A binder for this site on a ubiquitin-like domain-containing protein from Flavobacteriaceae faces a mixed chemical problem: it must cover nonpolar side chains on a strand and a neighboring helix while accommodating the acids and amides around them. All structures and outcomes here are computational predictions, which real binding may not follow.

The target sequence is MADVTVNFKHPTDGRVISVTLDDSMTGQEVIGELIANEFVPASSEGYNIAIKGGRQLTNGKTLLENEVKDNDTIRVIPATDAGNITF

The starting design, a 76-residue minibinder, is SEDRELERRIYVRSALFMARRYIGMLKGKGRREGERYLERMERLAAILRERISAEDVEAFMALFREFRAFFRANVQ

Backbone model:
């Protein structure tokens, strides 16, 4: 286990925060902390997170297992944007 | 700024979340990992004393003392 510092990009306003996390946190736990600390609002549809450049993290795996590296930018993606493009 | 405060809050709260998990893992497993985490928490405590409010440091130090006591009691 070690620390990893990543940049989270907000899904709608482009705001970026730089956060240091334990690399044994899972993707789902990271999403939970972003919601609990009000970086993003709670959503019944949920969120996914993806490393800039296209790879989506597996929410059940740790940041280490997802091969997250220091200074990676991670996009926060509302599940409705990923799965529903209707008006 | 609000972003720096948010970054600090996520850092502190996630560290507390993980400390609680690692206390659970020390029940005869992960002795080497527990030692690494204790060192990590000591470094974080030093940084937090220099960078954030006394209330947040106190909350972190209370959890650190609990973790250290548990580790000492369960590592023979």
């Amino acid at each position: 286990m070690a620390d990893v510092t990543v940049n989270f990009k907000h899904p709608t306003d482009g705001r970026v925060i730089s956060v240091t996390l334990d690399d044994s946190m899972t993707g789902q736990e990271v999403i939970g902390e972003l919601i609990a600390n009000e970086f993003v609002p709670a959503s019944s549809e949920g969120y996914n997170i993806a490393i800039k450049g296209g790879r989506q993290l597996t929410n059940g795996k740790t940041l280490l297992e997802n091969e997250v590296k220091d200074n990676d930018t991670i996009r926060v993606i509302p599940a409705t944007d990923a799965g529903n493009i209707t008006f | 700024s609000e972003d720096r405060e948010l970054e600090r809050r996520i850092y502190v709260r996630s560290a507390l979340f993980m400390a609680r998990r690692y206390i659970g893992m020390l029940k005869g497993k992960g002795r080497r990992e527990g030692e690494r985490y204790l060192e990590r928490m000591e470094r974080l405590a030093a940084i937090l004393r220099e960078r954030i409010s006394a209330e947040d440091v106190e909350a972190f130090m209370a959890l650190f003392r609990e973790f250290r006591a548990f580790f000492r009691a369960n590592v023979q």

Helix 1 of the binder supplies most of the initial contacts, with Y37 and R40 of helix 2 reaching the target's N-terminal region. Each variant is built on, and compared with, the best design so far, called the current lead.

Mutating D to Q at position 3 leaves predicted binding essentially unchanged. This helix 1 residue gives up a salt bridge with target R15, gains a hydrogen bond to the backbone of target V16 and stays against I17. One polar contact appears to offset the other, and the starting design remains the current lead.

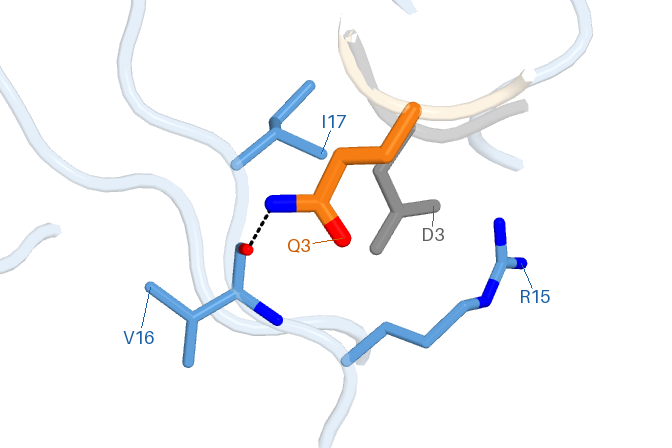
D to Q at binder position 3 near target R15, V16 and I17, with the old side chain gray, the new one orange and target residues blue. Dashes in these pictures mark polar contacts in a single prediction; the text counts only contacts that most of the models share.

I to G at position 52 is predicted to improve binding. Neither residue at this loop position makes a lasting target contact. Elsewhere, binder R13 gains a salt bridge with target E33 and binder R40 meets target M1, while binder D3 loses its packing against target R15. Glycine may let the loop turn more easily and the helices settle differently. This variant becomes the current lead.

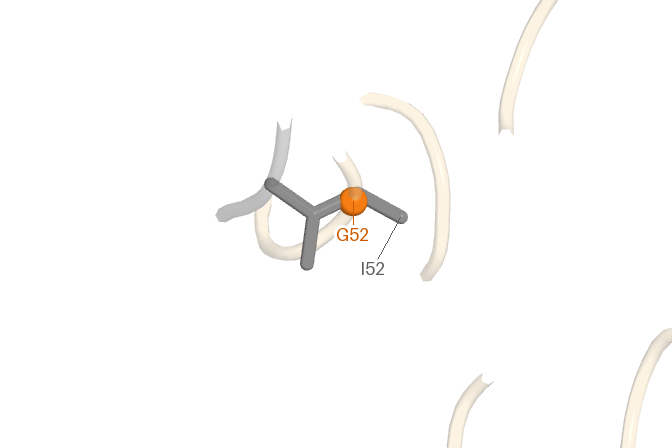
I to G at binder position 52, with the old binder overlaid on the new pose and no target residue close enough to show.

Combining R to Q at position 9 with I to K at position 10 greatly reduces predicted binding. In the current lead, R9 hydrogen-bonds to target N37, and I10 lies against target V19 and N37. The variant has no reliably placed complex. Burying a charge beside V19 could be costly, but the two effects cannot be separated.

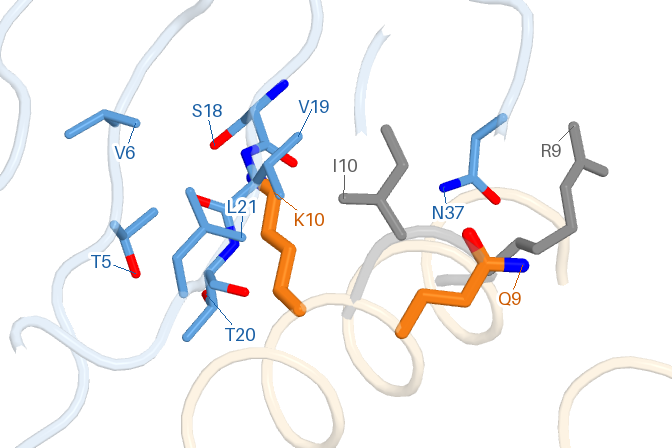
R to Q at position 9 and I to K at position 10, overlaid on the earlier pose near target V19 and N37.

I to L at position 10 with M to L at position 18 gives a much poorer predicted binder. Binder M18 normally rests on target D22, S24 and M25, but the variant's placement is too uncertain to assign contacts. Both mutations preserve nonpolar character, which suggests that shape matters at one or both positions.

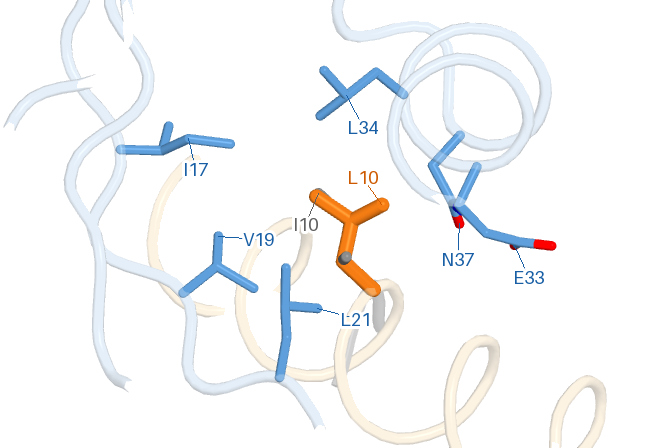
I to L at binder position 10, with target I17, V19, L21, L34 and N37.

R to H at position 40 together with R to L at position 43 is predicted to weaken binding sharply. R40 forms salt bridges with target D3 and D22 and contacts M1 and A2, whereas histidine keeps only a hydrogen bond to D22. Position 43 loses its glancing contact with target M1, and binder M18 leaves target S24. Removing two positive charges near an acidic patch is a plausible cause.

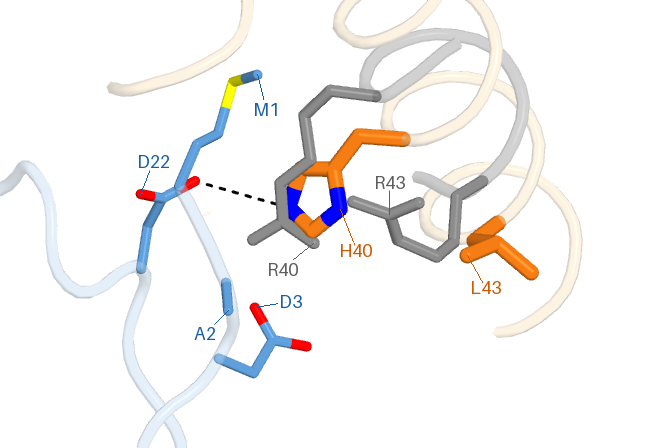
R to H at position 40 and R to L at position 43, near target M1, A2, D3 and D22.

Pairing I to V at position 10 with M to E at position 18 is predicted to be very harmful, and no dependable binding arrangement emerges. Valine offers less surface to target V19, while glutamate would bring a negative charge toward target D22. Either could contribute.

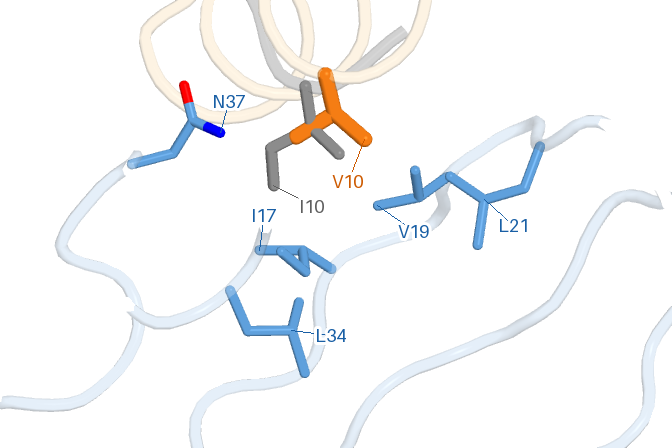
I to V at binder position 10, overlaid on the earlier pose near target V19, L34 and N37.

Predicted binding falls steeply with I to K at position 10 and R to I at position 21. The variant cannot be placed with confidence. Besides putting a charge at the position facing target V19, it removes the arginine that pairs with target E29, so neither mutation can be blamed alone.

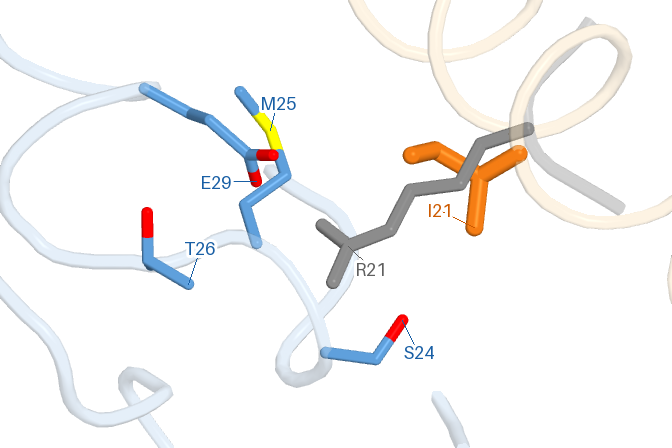
R to I at binder position 21, overlaid on the earlier pose near target S24, M25, T26 and E29.

R to E at position 40, on its own, is predicted to impair binding severely. Glutamate still touches target M1, but the salt bridges with target D3 and D22 give way to a like charge near D22. Binder R43 takes over both acids and binder R21 gains a hydrogen bond to the target S24 backbone, without rescuing the variant. Together with the histidine variant, this suggests that the current lead depends on positive charge here.

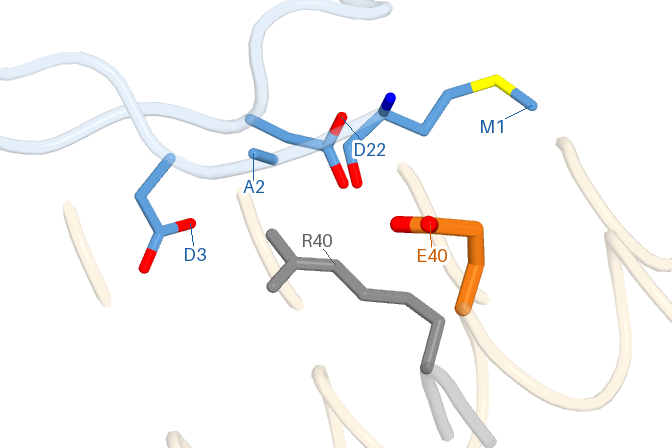
R to E at binder position 40, facing target M1, A2, D3 and D22.

With L to G at position 6, the design is a far poorer predicted binder and its position on the target is unresolved. Leucine contacts target I17, N37 and F39. Glycine has no side chain to reach them and may also destabilize helix 1.

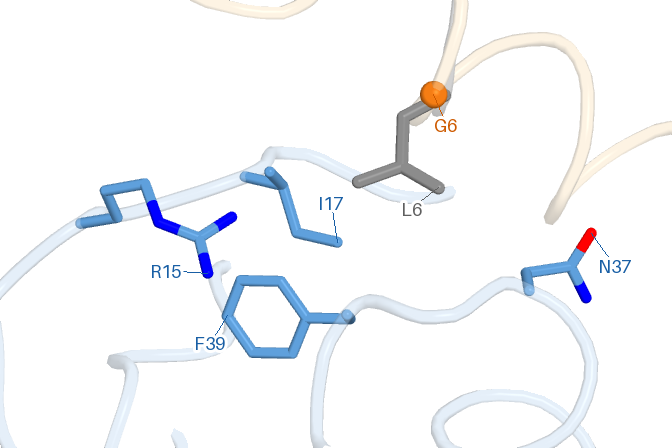
L to G at binder position 6, beside target R15, I17, N37 and F39.

V to F at position 57 is predicted to be harmless, with no clear benefit. Neither side chain at this helix 3 position engages the target steadily, although binder R21 gains a hydrogen bond to the target S24 backbone. The mutation is not kept.

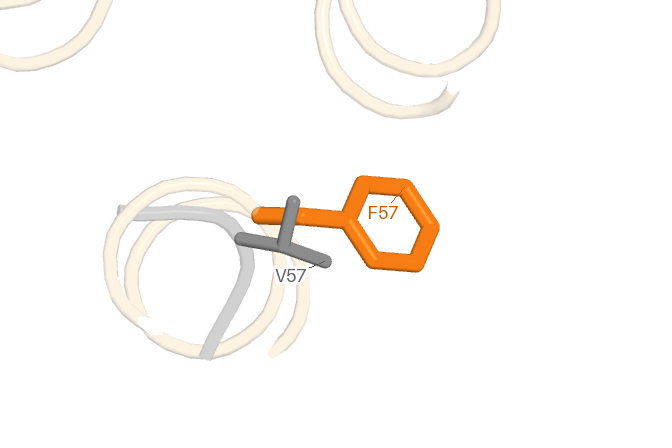
V to F at binder position 57, with no target residue close enough to show.

F to M at position 17 with M to K at position 61 is predicted to strengthen binding. F17 contacts target E29, and the more flexible methionine reaches target M25 as well. Position 61, in helix 3, has no lasting target contact before or after. Binder R21 also hydrogen-bonds to the target S24 backbone, and binder R43 pairs with target D3. Broader packing may help, though neither mutation is tested alone. Both enter the current lead.

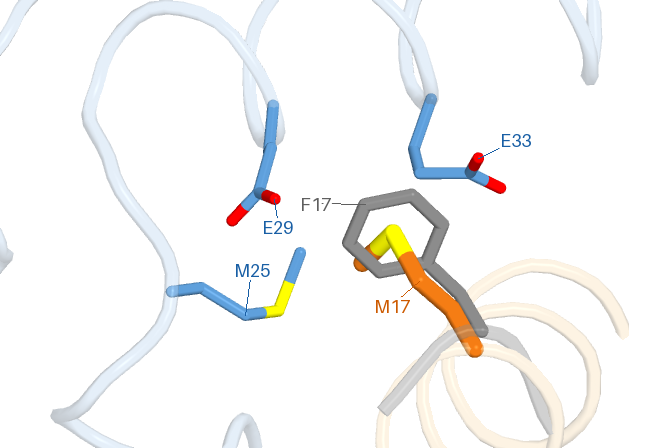
F to M at binder position 17, next to target M25, E29 and E33.

Y to W at position 37 reduces predicted binding substantially. Both rings contact target M1, but with tryptophan, binder Y22 loses its hydrogen bond to target D22. The bulkier ring may disturb its neighbors.

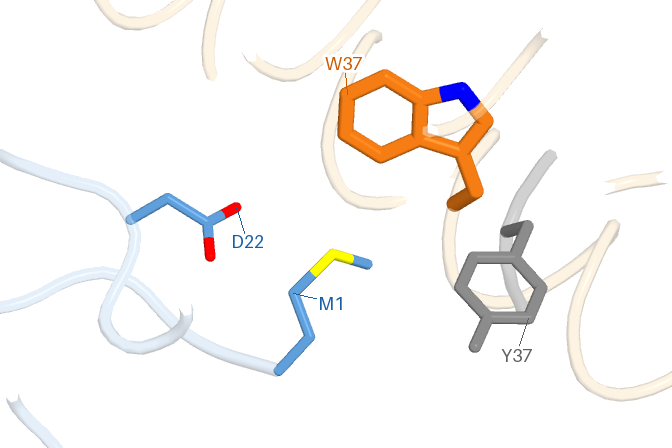
Y to W at binder position 37, near target M1 and D22.

M to K at position 25 yields a much better predicted binder. Neither residue at this helix 1 position touches the target consistently, yet the interface rearranges. Binder Y22 gains packing against target D22 and a hydrogen bond to S24. Binder R68 of helix 3 now contacts target M1, which binder Y37 and R40 release, and R40 also leaves target A2. The effect appears indirect, perhaps through a shift in helix packing or added positive charge toward an acidic target. This variant becomes the current lead.

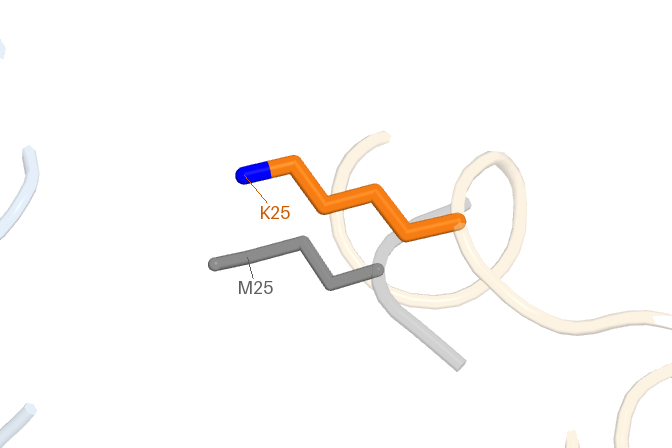
M to K at binder position 25, with no target residue close enough to show.

After L to Q at position 6, predicted binding is about the same. Glutamine loses leucine's packing with target I17 and N37, but stays against F39 and hydrogen-bonds to R15 and the backbones of N37 and E38. Unlike glycine, it seems able to replace lost packing with polar contacts. The current lead keeps leucine.

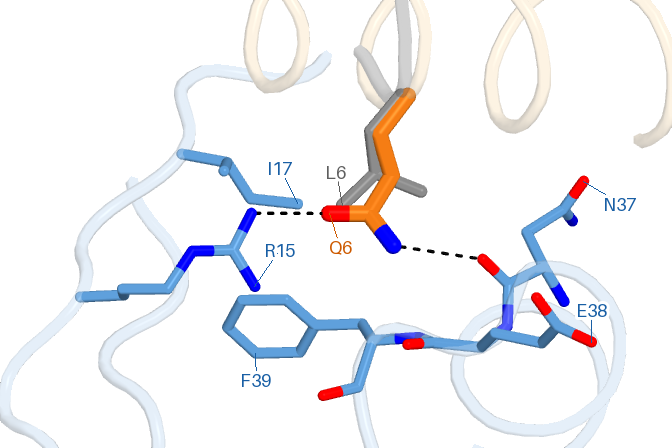
L to Q at binder position 6, among target R15, I17, N37, E38 and F39.

E to L at position 7 is predicted to weaken binding. Leucine preserves the packing against target I17 and S18 but cannot make glutamate's hydrogen bond to the S18 backbone, and binder D3 loses contact with target I17. The target strand probably benefits from a polar partner here.

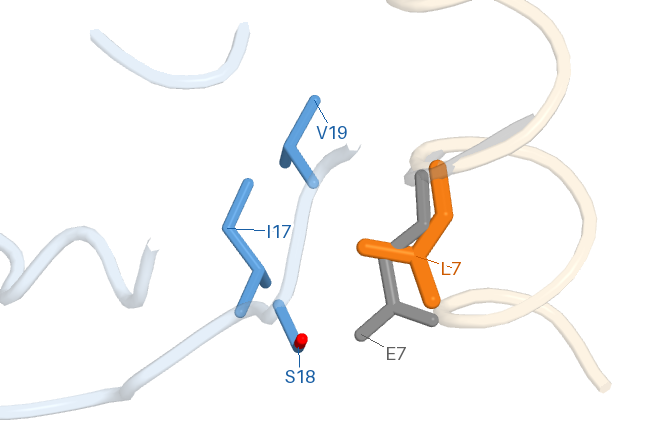
E to L at binder position 7, along target I17, S18 and V19.

L to K at position 6 with I to S at position 10 is predicted to impair binding heavily, leaving no trustworthy placement. The pair replaces the nonpolar side chains covering target I17, F39 and V19. Since position 6 tolerates glutamine, the loss of I10 is a suspect, but lysine near target R15 could also be unfavorable.

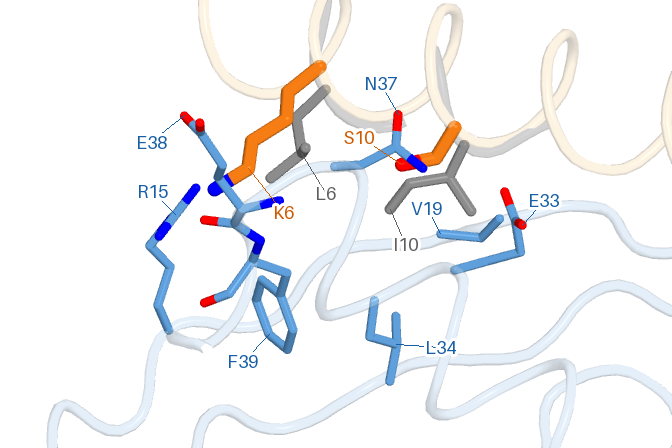
L to K at position 6 and I to S at position 10, overlaid on the earlier pose near target R15, V19, N37 and F39.

The best design overall carries F to M at position 17, M to K at position 25, I to G at position 52 and M to K at position 61. It is a far better predicted binder than the start, with a confidently modelled interface.

Its sequence is SEDRELERRIYVRSALMMARRYIGKLKGKGRREGERYLERMERLAAILRERGSAEDVEAFKALFREFRAFFRANVQ

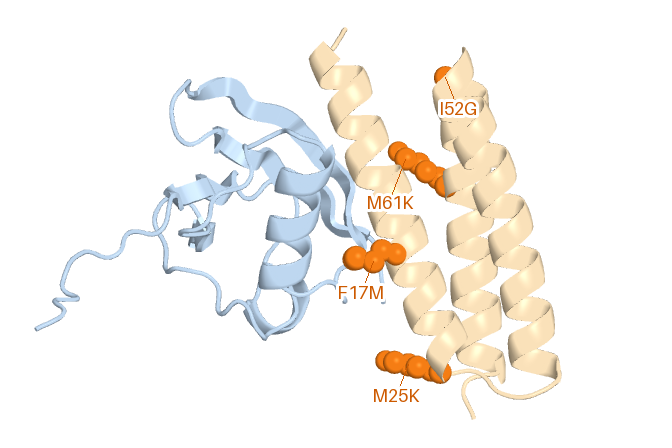
The final complex, with the target pale blue, the binder pale orange and side chains that differ from the start as orange spheres.

The predictions favor an interface carried by binder helix 1. Position 6 suits leucine or glutamine against target F39, and position 7 suits a hydrogen-bond acceptor for the target S18 backbone. Isoleucine at position 10 is best retained against target V19, although every unfavorable replacement comes with a second mutation. Binder M17 and M18 cover target M25, binder Y22 hydrogen-bonds to target D22 and S24, and binder R13 and R21 pair with target E33 and E29.

The predictions also favor a positive partner for target D3 and D22, supplied by binder R40 in earlier leads and by R68 in the best design, where binder F71 and R72 help cover target M1. Away from direct contact, they favor lysine at position 25 and glycine at position 52. They disfavor an acid facing target D22, glycine at position 6, leucine at position 7 and tryptophan at position 37.